Client: The target is the MIP18 family-like domain-containing protein from Candidatus Bathyarchaeota: MPAVPSELGELEKAVREAVGKLLDPETGLTFEEMGIIKDVKVQGRSVEVVYRPTSPFCPIALRLGLDIRRAVEAIEGVESVKVVCVEHMMADAINRVVNKERKGKR

The starting nanobody, numbered sequentially, is: QVQLVETGGGLVQPGGSLKLSCAASGSISGFEFLGWYRQAPGKQRELVATMTDDGRIFSEDSVKGRFTISRDNAKNTVYLQMNSLKPEDTAVYYCNAIRVGRGLDDYWGQGTQVTVSS

Co-folded model of the target and the binder:
């Protein structure tokens, strides 16, 4: 059985690593390099990632959120994912769409 | 596949008005986001105004009160009424339509130039 402290830290580290390595398609820089990832919260097997697009009017803000969700969902042991866009003029609408239930999740 | 074509751009004096149209080759009912972006020389493409499928409208602060987004589903067309134009509004204006179904359908037009100059 994995050790409890190691298991918790390993999941958070895996999440931060996976989302931080994602590439912004406009700049070619990683999300870590651009400071897009603002927070990662792990509670058991539930993960929340807070991100800030590069500007409040960024045209790819929804795509950034969808990429984050996909990357976290691919991590073994993750049972639920919430992605929160902040500091964007469409943040509420983006958050509704990016967290929408999808048929192919199983 | 949906094609988007923008029209209505041109040269206008400061304080003038333009109405942009974005004609879609198919139905626009069902897109989560329909909107207008602009790209000024040397700058990144930025959101100007968008409308959601649930009727909410978002506009950049610098255009609030001057620009109005609207749609006509029967004509599959999105509009941007631009009033009180300023030189800072000079840019290529792009129409965008986004639908999230089994995948992300993200359609862009080729753009129309708006130039505000005396």
């Amino acid at each position: 059985m994995p050790a409890v402290p190691s298991e918790l830290g390993e999941l958070e580290k895996a999440v931060r690593e996976a989302v931080g390595k994602l590439l912004d398609p406009e700049t070619g820089l990683t999300f870590e390099e651009m400071g897009i990832i603002k927070d990662v919260k792990v509670q058991g097997r539930s993960v929340e990632v807070v991100y800030r697009p590069t500007s409040p009017f960024c045209p790819i803000a929804l795509r950034l959120g969808l990429d984050i969700r996909r990357a976290v969902e691919a991590i073994e042991g993750v049972e639920s994912v919430k992605v929160v866009c902040v500091e964007h003029m469409m943040a509420d609408a983006i958050n509704r769409v990016v967290n929408k239930e999808r048929k192919g999740k199983r | 596949q949906v094609q988007l074509v923008e029209t209505g751009g041109g040269l206008v004096q400061p304080g003038g008005s333009l109405k942009l149209s974005c004609a879609a080759s198919g139905s626009i009912s069902g897109f989560e986001f329909l909107g207008w972006y602009r790209q000024a020389p040397g700058k990144q493409r930025e959101l100007v105004a968008t409308m959601t499928d649930d009727g909410r409208i978002f506009s950049e602060d610098s255009v609030k009160g001057r620009f109005t987004i609207s749609r006509d589903n029967a004509k599959n067309t999105v509009y941007l009424q631009m009033n009180s134009l300023k030189p800072e509004d000079t840019a290529v204006y792009y129409c965008n339509a986004i639908r999230v179904g089994r995948g992300l359908d993200d359609y862009w037009g080729q753009g129309t130039q708006v130039t505000v100059s005396s």

Consultant: All structures and effects on binding discussed here are computed, not measured.

Client: What happens with F33→Y and D54→Y in the binder?

Consultant: A large predicted loss. F33 in CDR1 sits against target L62, M90, A93, I94 and V97, while D54 in CDR2 forms a salt bridge with target R96. A hydroxyl may suit that hydrophobic patch poorly, and Y54 lacks the charge, but the variant has no reliable pose to explain the result.

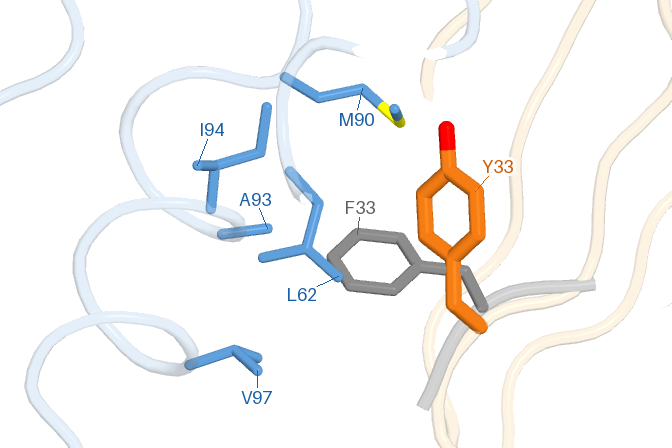
F33→Y overlaid on the earlier pose, with the old side chain gray, the new one orange, and target L62, M90, A93, I94 and V97 blue. In every panel, a dashed line is a polar contact in that particular model; some don't hold up in repeat predictions, and the text doesn't count them.

Client: And G101→E, in CDR3?

Consultant: Predicted affinity is essentially unchanged. The glycine only grazes target R102, and the glutamate finds no lasting partner. The starting design remains the incumbent.

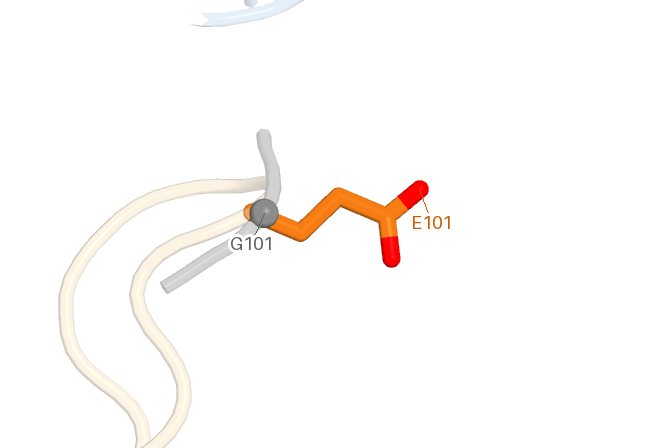
G101→E, with no target residue near enough to draw.

Client: What about G30→S with F58→V?

Consultant: The modelled interface improves, making this the incumbent. Position 30 in CDR1 stays out of contact. In CDR2, F58 touches target M89, M90 and A93, whereas valine keeps only M89. Binder T52 now reaches target A93 and binder D53 reaches V97, so the smaller side chain may let the loop settle closer, though neither replacement is tested alone.

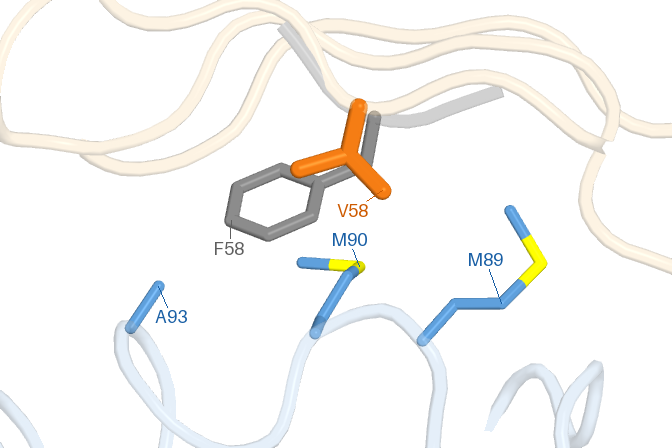
F58→V beside target M89, M90 and A93.

Client: Next, R56→G and G101→I?

Consultant: This variant is predicted to bind better and is carried forward. Position 56 in CDR2 makes no steady contact either way, I101 just brushes target R102, and binder E32 regains a salt bridge with target K100. Removing an arginine might help against this basic surface, but the contacts leave the cause unclear.

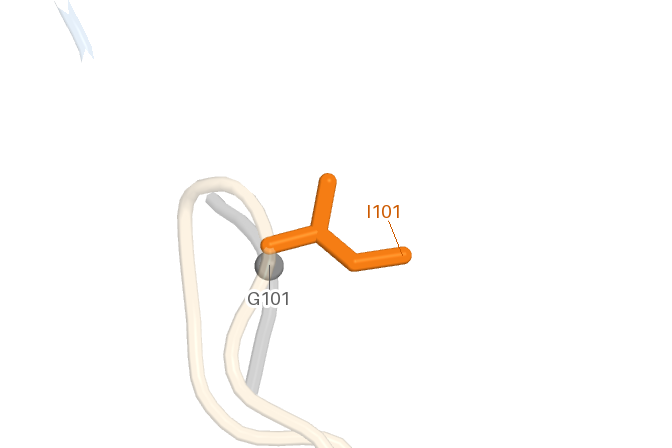
G101→I, with no target residue within drawing range.

Client: How do D53→N, D54→Q and S59→N fare?

Consultant: Predicted affinity is much lower, so the incumbent stays. Both aspartates pair with target R96, while S59 scarcely meets M89. No dependable pose emerges, but neutral amides cannot form salt bridges, which makes the lost charge a plausible cause.

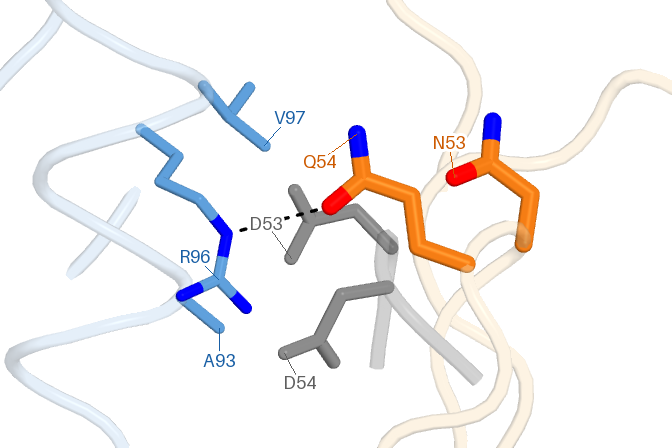
D53→N and D54→Q near target A93, R96 and V97.

Client: And E32→N with F33→L?

Consultant: The modelled interface deteriorates sharply, and the pair is dropped. N32 rests on target V97 without the bridge to K100. L33 keeps target L62 and M90 but loses A93 and V97, suggesting that leucine cannot cover the patch as the ring does. Binder D53 and V100 also each lose a contact.

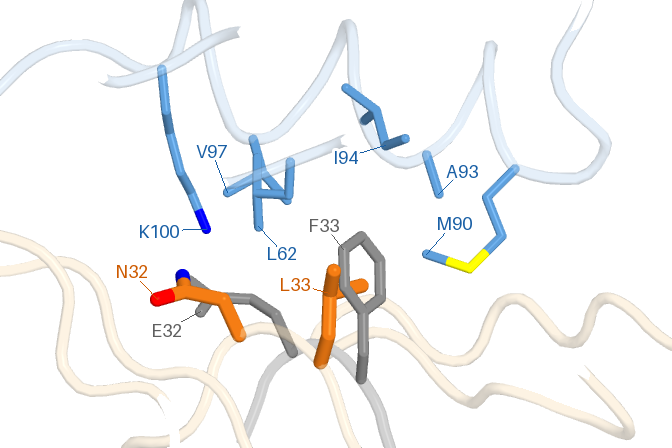
F33→L and E32→N with target L62, M90, A93, I94, V97 and K100.

Client: What does V58→Y with V100→L do?

Consultant: It gives a large predicted loss and is not kept. Y58 trades target M89 for M90 and A93, while L100 in CDR3 holds target L66 but loses R102. In the framework, E46 leaves target F57, and L47 loses its backbone hydrogen bond to that residue. The added bulk may shift the binder out of register.

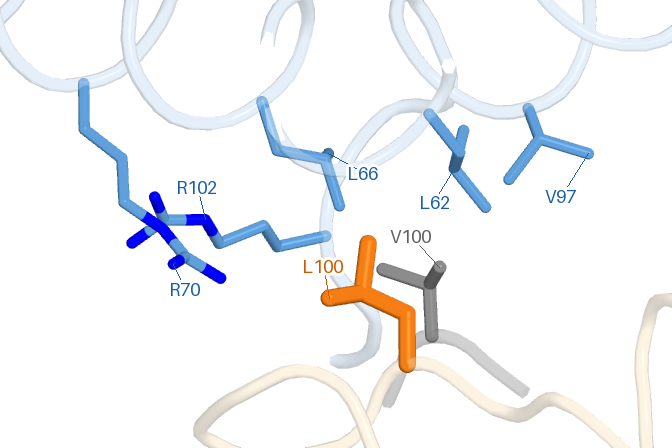
V100→L among target L62, L66, R70, V97 and R102.

Client: What about D53→I alone?

Consultant: The variant is predicted to bind far worse, leaving the incumbent in place. Isoleucine loses both the bridge to target R96 and the contact with V97. Binder T52 and D54 lose packing too, and the L47 hydrogen bond disappears. The aspartate apparently anchors more than its own position.

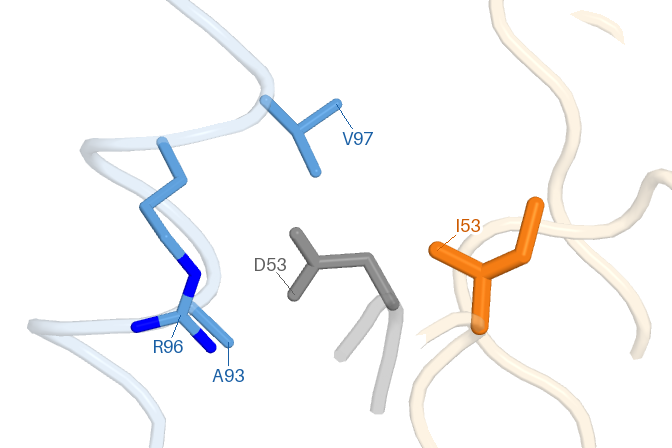
D53→I facing target A93, R96 and V97.

Client: Then I98→T, R102→Y and L104→F, all in CDR3?

Consultant: A predicted gain, and all three enter the incumbent. F104 adds target L62 to the R63 and L66 that leucine already touches, as suits a broader hydrophobic side chain. Y102 grazes target K103, where the binder's arginine had no partner, and binder I101 gains packing and a backbone hydrogen bond with K103. Position 98 stays at the fringe of target L62. The credit cannot be divided.

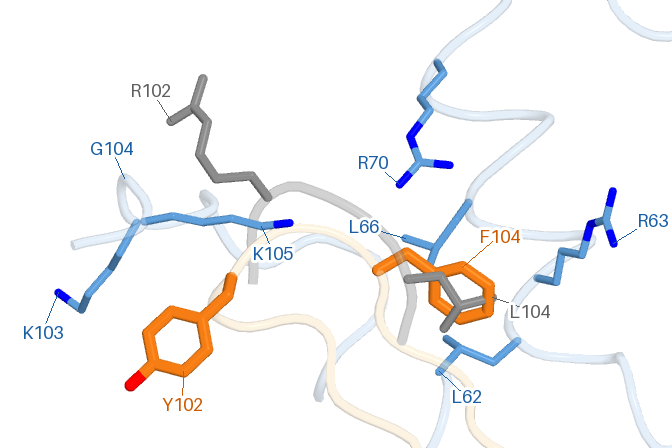
L104→F and R102→Y with target L62, R63, L66, R70, K103, G104 and K105.

Client: And S59→R with T98→I?

Consultant: Predicted affinity is lower, so neither is kept. Before and after, position 59 only skims target M89 and position 98 only skims L62. The contacts do not explain the drop.

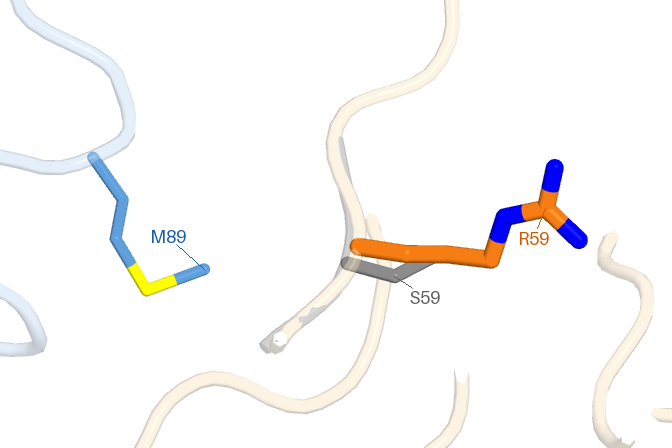
S59→R next to target M89.

Client: How about D53→V and D105→S?

Consultant: The modelled interface deteriorates, and the incumbent stands. Like isoleucine, V53 loses target R96 and V97, again consistent with a need for the carboxylate. Position 105 in CDR3 has no steady contact either way, though the backbone bond from binder I101 moves from target K103 to R102.

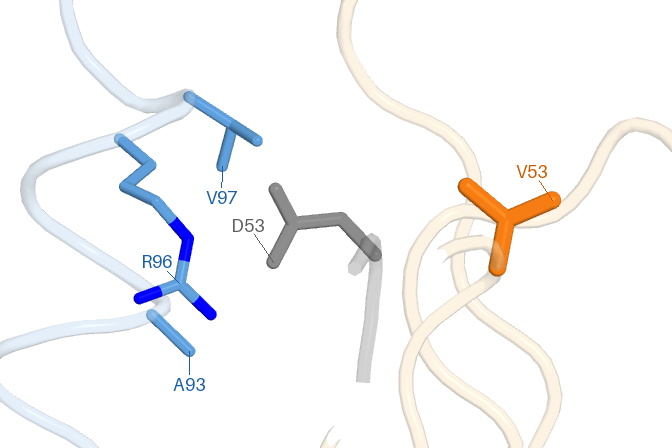
D53→V near target A93, R96 and V97.

Client: What comes of D54→V with G103→P?

Consultant: A predicted loss, so both are discarded. V54 still leans on target R96 but cannot pair with its charge. P103 loses glycine's faint contacts with target R70 and R102, and binder I101 detaches from K103, perhaps because proline restricts the CDR3 backbone. Either replacement could be responsible.

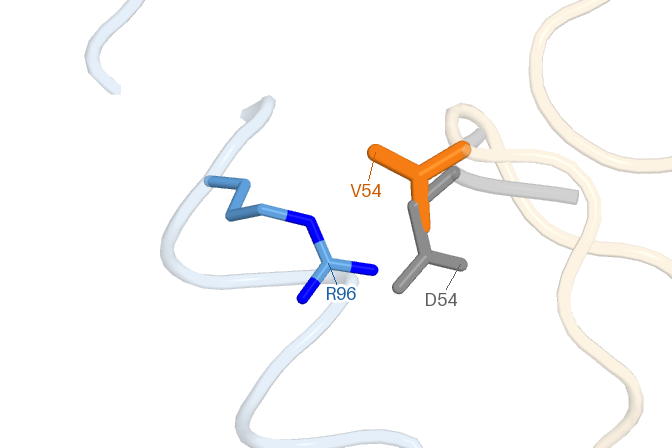
D54→V against target R96.

Client: And G103→Q?

Consultant: Predicted binding is about level, and the incumbent keeps its glycine. Glutamine still grazes target R102, and binder Y102 settles onto target K103 without evident benefit. Glycine therefore seems not to be essential here.

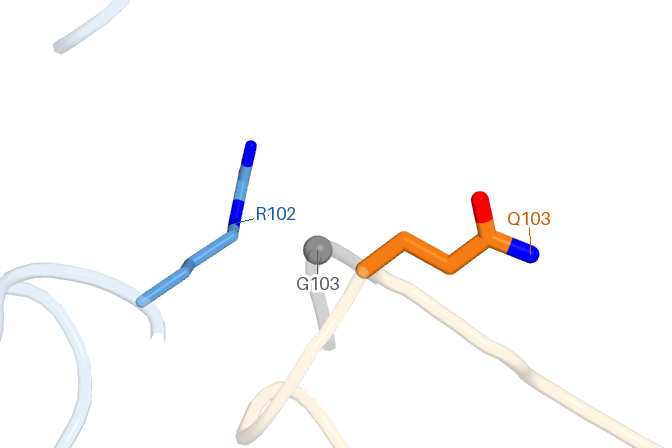
G103→Q beside target R102.

Client: What does E32→D do?

Consultant: Predicted affinity is higher, and this becomes the incumbent. The glutamate lies against target V97, with no steady bridge to K100 at this stage. Aspartate keeps that contact, while neighboring F33 gains target I94. The shorter side chain may let the ring seat more fully.

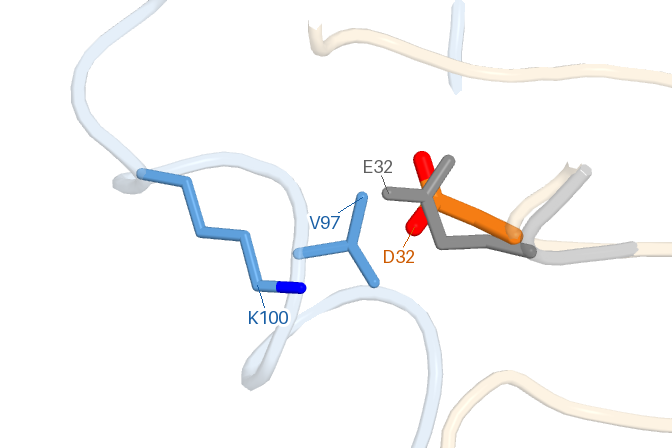
E32→D with target V97 and K100.

Client: And V58→I with G103→S?

Consultant: This pair is predicted to bind worse and is set aside. I58 adds target M90 to M89, but S103 loses touch with target R102. Binder F33 also loses I94, and I101 its hydrogen bond to K103. Extra bulk at 58 again accompanies a loss, though the serine may contribute.

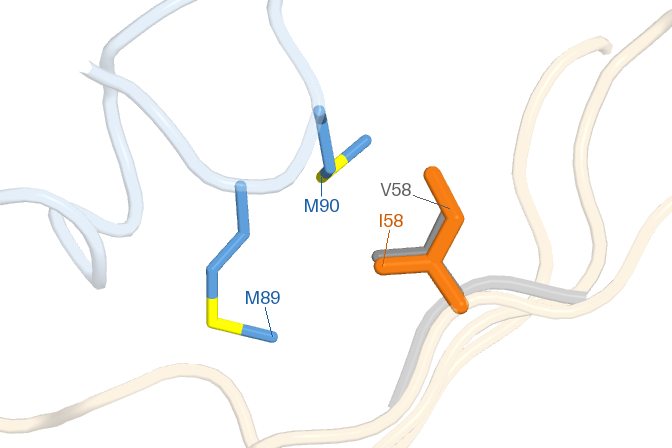
V58→I against target M89 and M90.

Client: What about D32→E with T98→I?

Consultant: The modelled interface deteriorates greatly, and the incumbent holds. E32 hardly reaches target V97, and binder F33 loses I94, reversing what aspartate brought. Position 98 still only grazes target L62. Both variants restoring I98 fare worse, hinting that threonine is preferable, though neither isolates it.

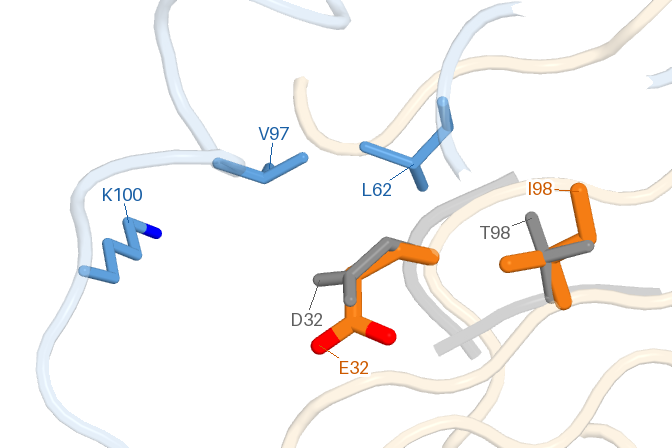
D32→E and T98→I with target L62, V97 and K100.

Client: Which design is best overall?

Consultant: The incumbent carrying G30→S, E32→D, R56→G, F58→V, I98→T, G101→I, R102→Y and L104→F, which is predicted to bind far better than the start: QVQLVETGGGLVQPGGSLKLSCAASGSISSFDFLGWYRQAPGKQRELVATMTDDGGIVSEDSVKGRFTISRDNAKNTVYLQMNSLKPEDTAVYYCNATRVIYGFDDYWGQGTQVTVSS

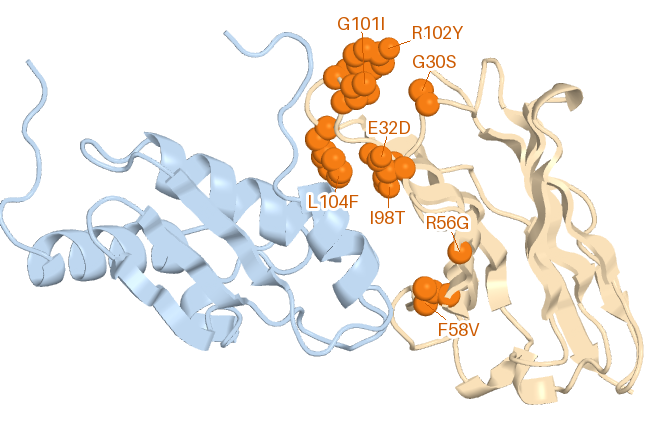
The final complex, with the target pale blue, the binder pale orange and the changed side chains as orange spheres.

Client: So what does this target want from a binder?

Consultant: The predictions favor hydrophobic coverage flanked by acidic anchors. Binder F33 covers target L62, M90, A93, I94 and V97, helped by a short aspartate at 32. Binder D53 and D54 pair with target R96, with the clearest evidence for D53. In CDR3, F104 spans target L62, R63 and L66, while I101 and Y102 engage K103. Framework Y37, E46, L47 and W108 hold the target loop around F57 and P59.

The predictions also favor keeping compact valines at binder positions 58 and 100, and tentatively threonine at 98. They argue against neutralizing either CDR2 aspartate, replacing F33 with tyrosine or leucine, or disturbing the backbone hydrogen bonds to target F57 and K103, although most of that evidence comes from combined replacements.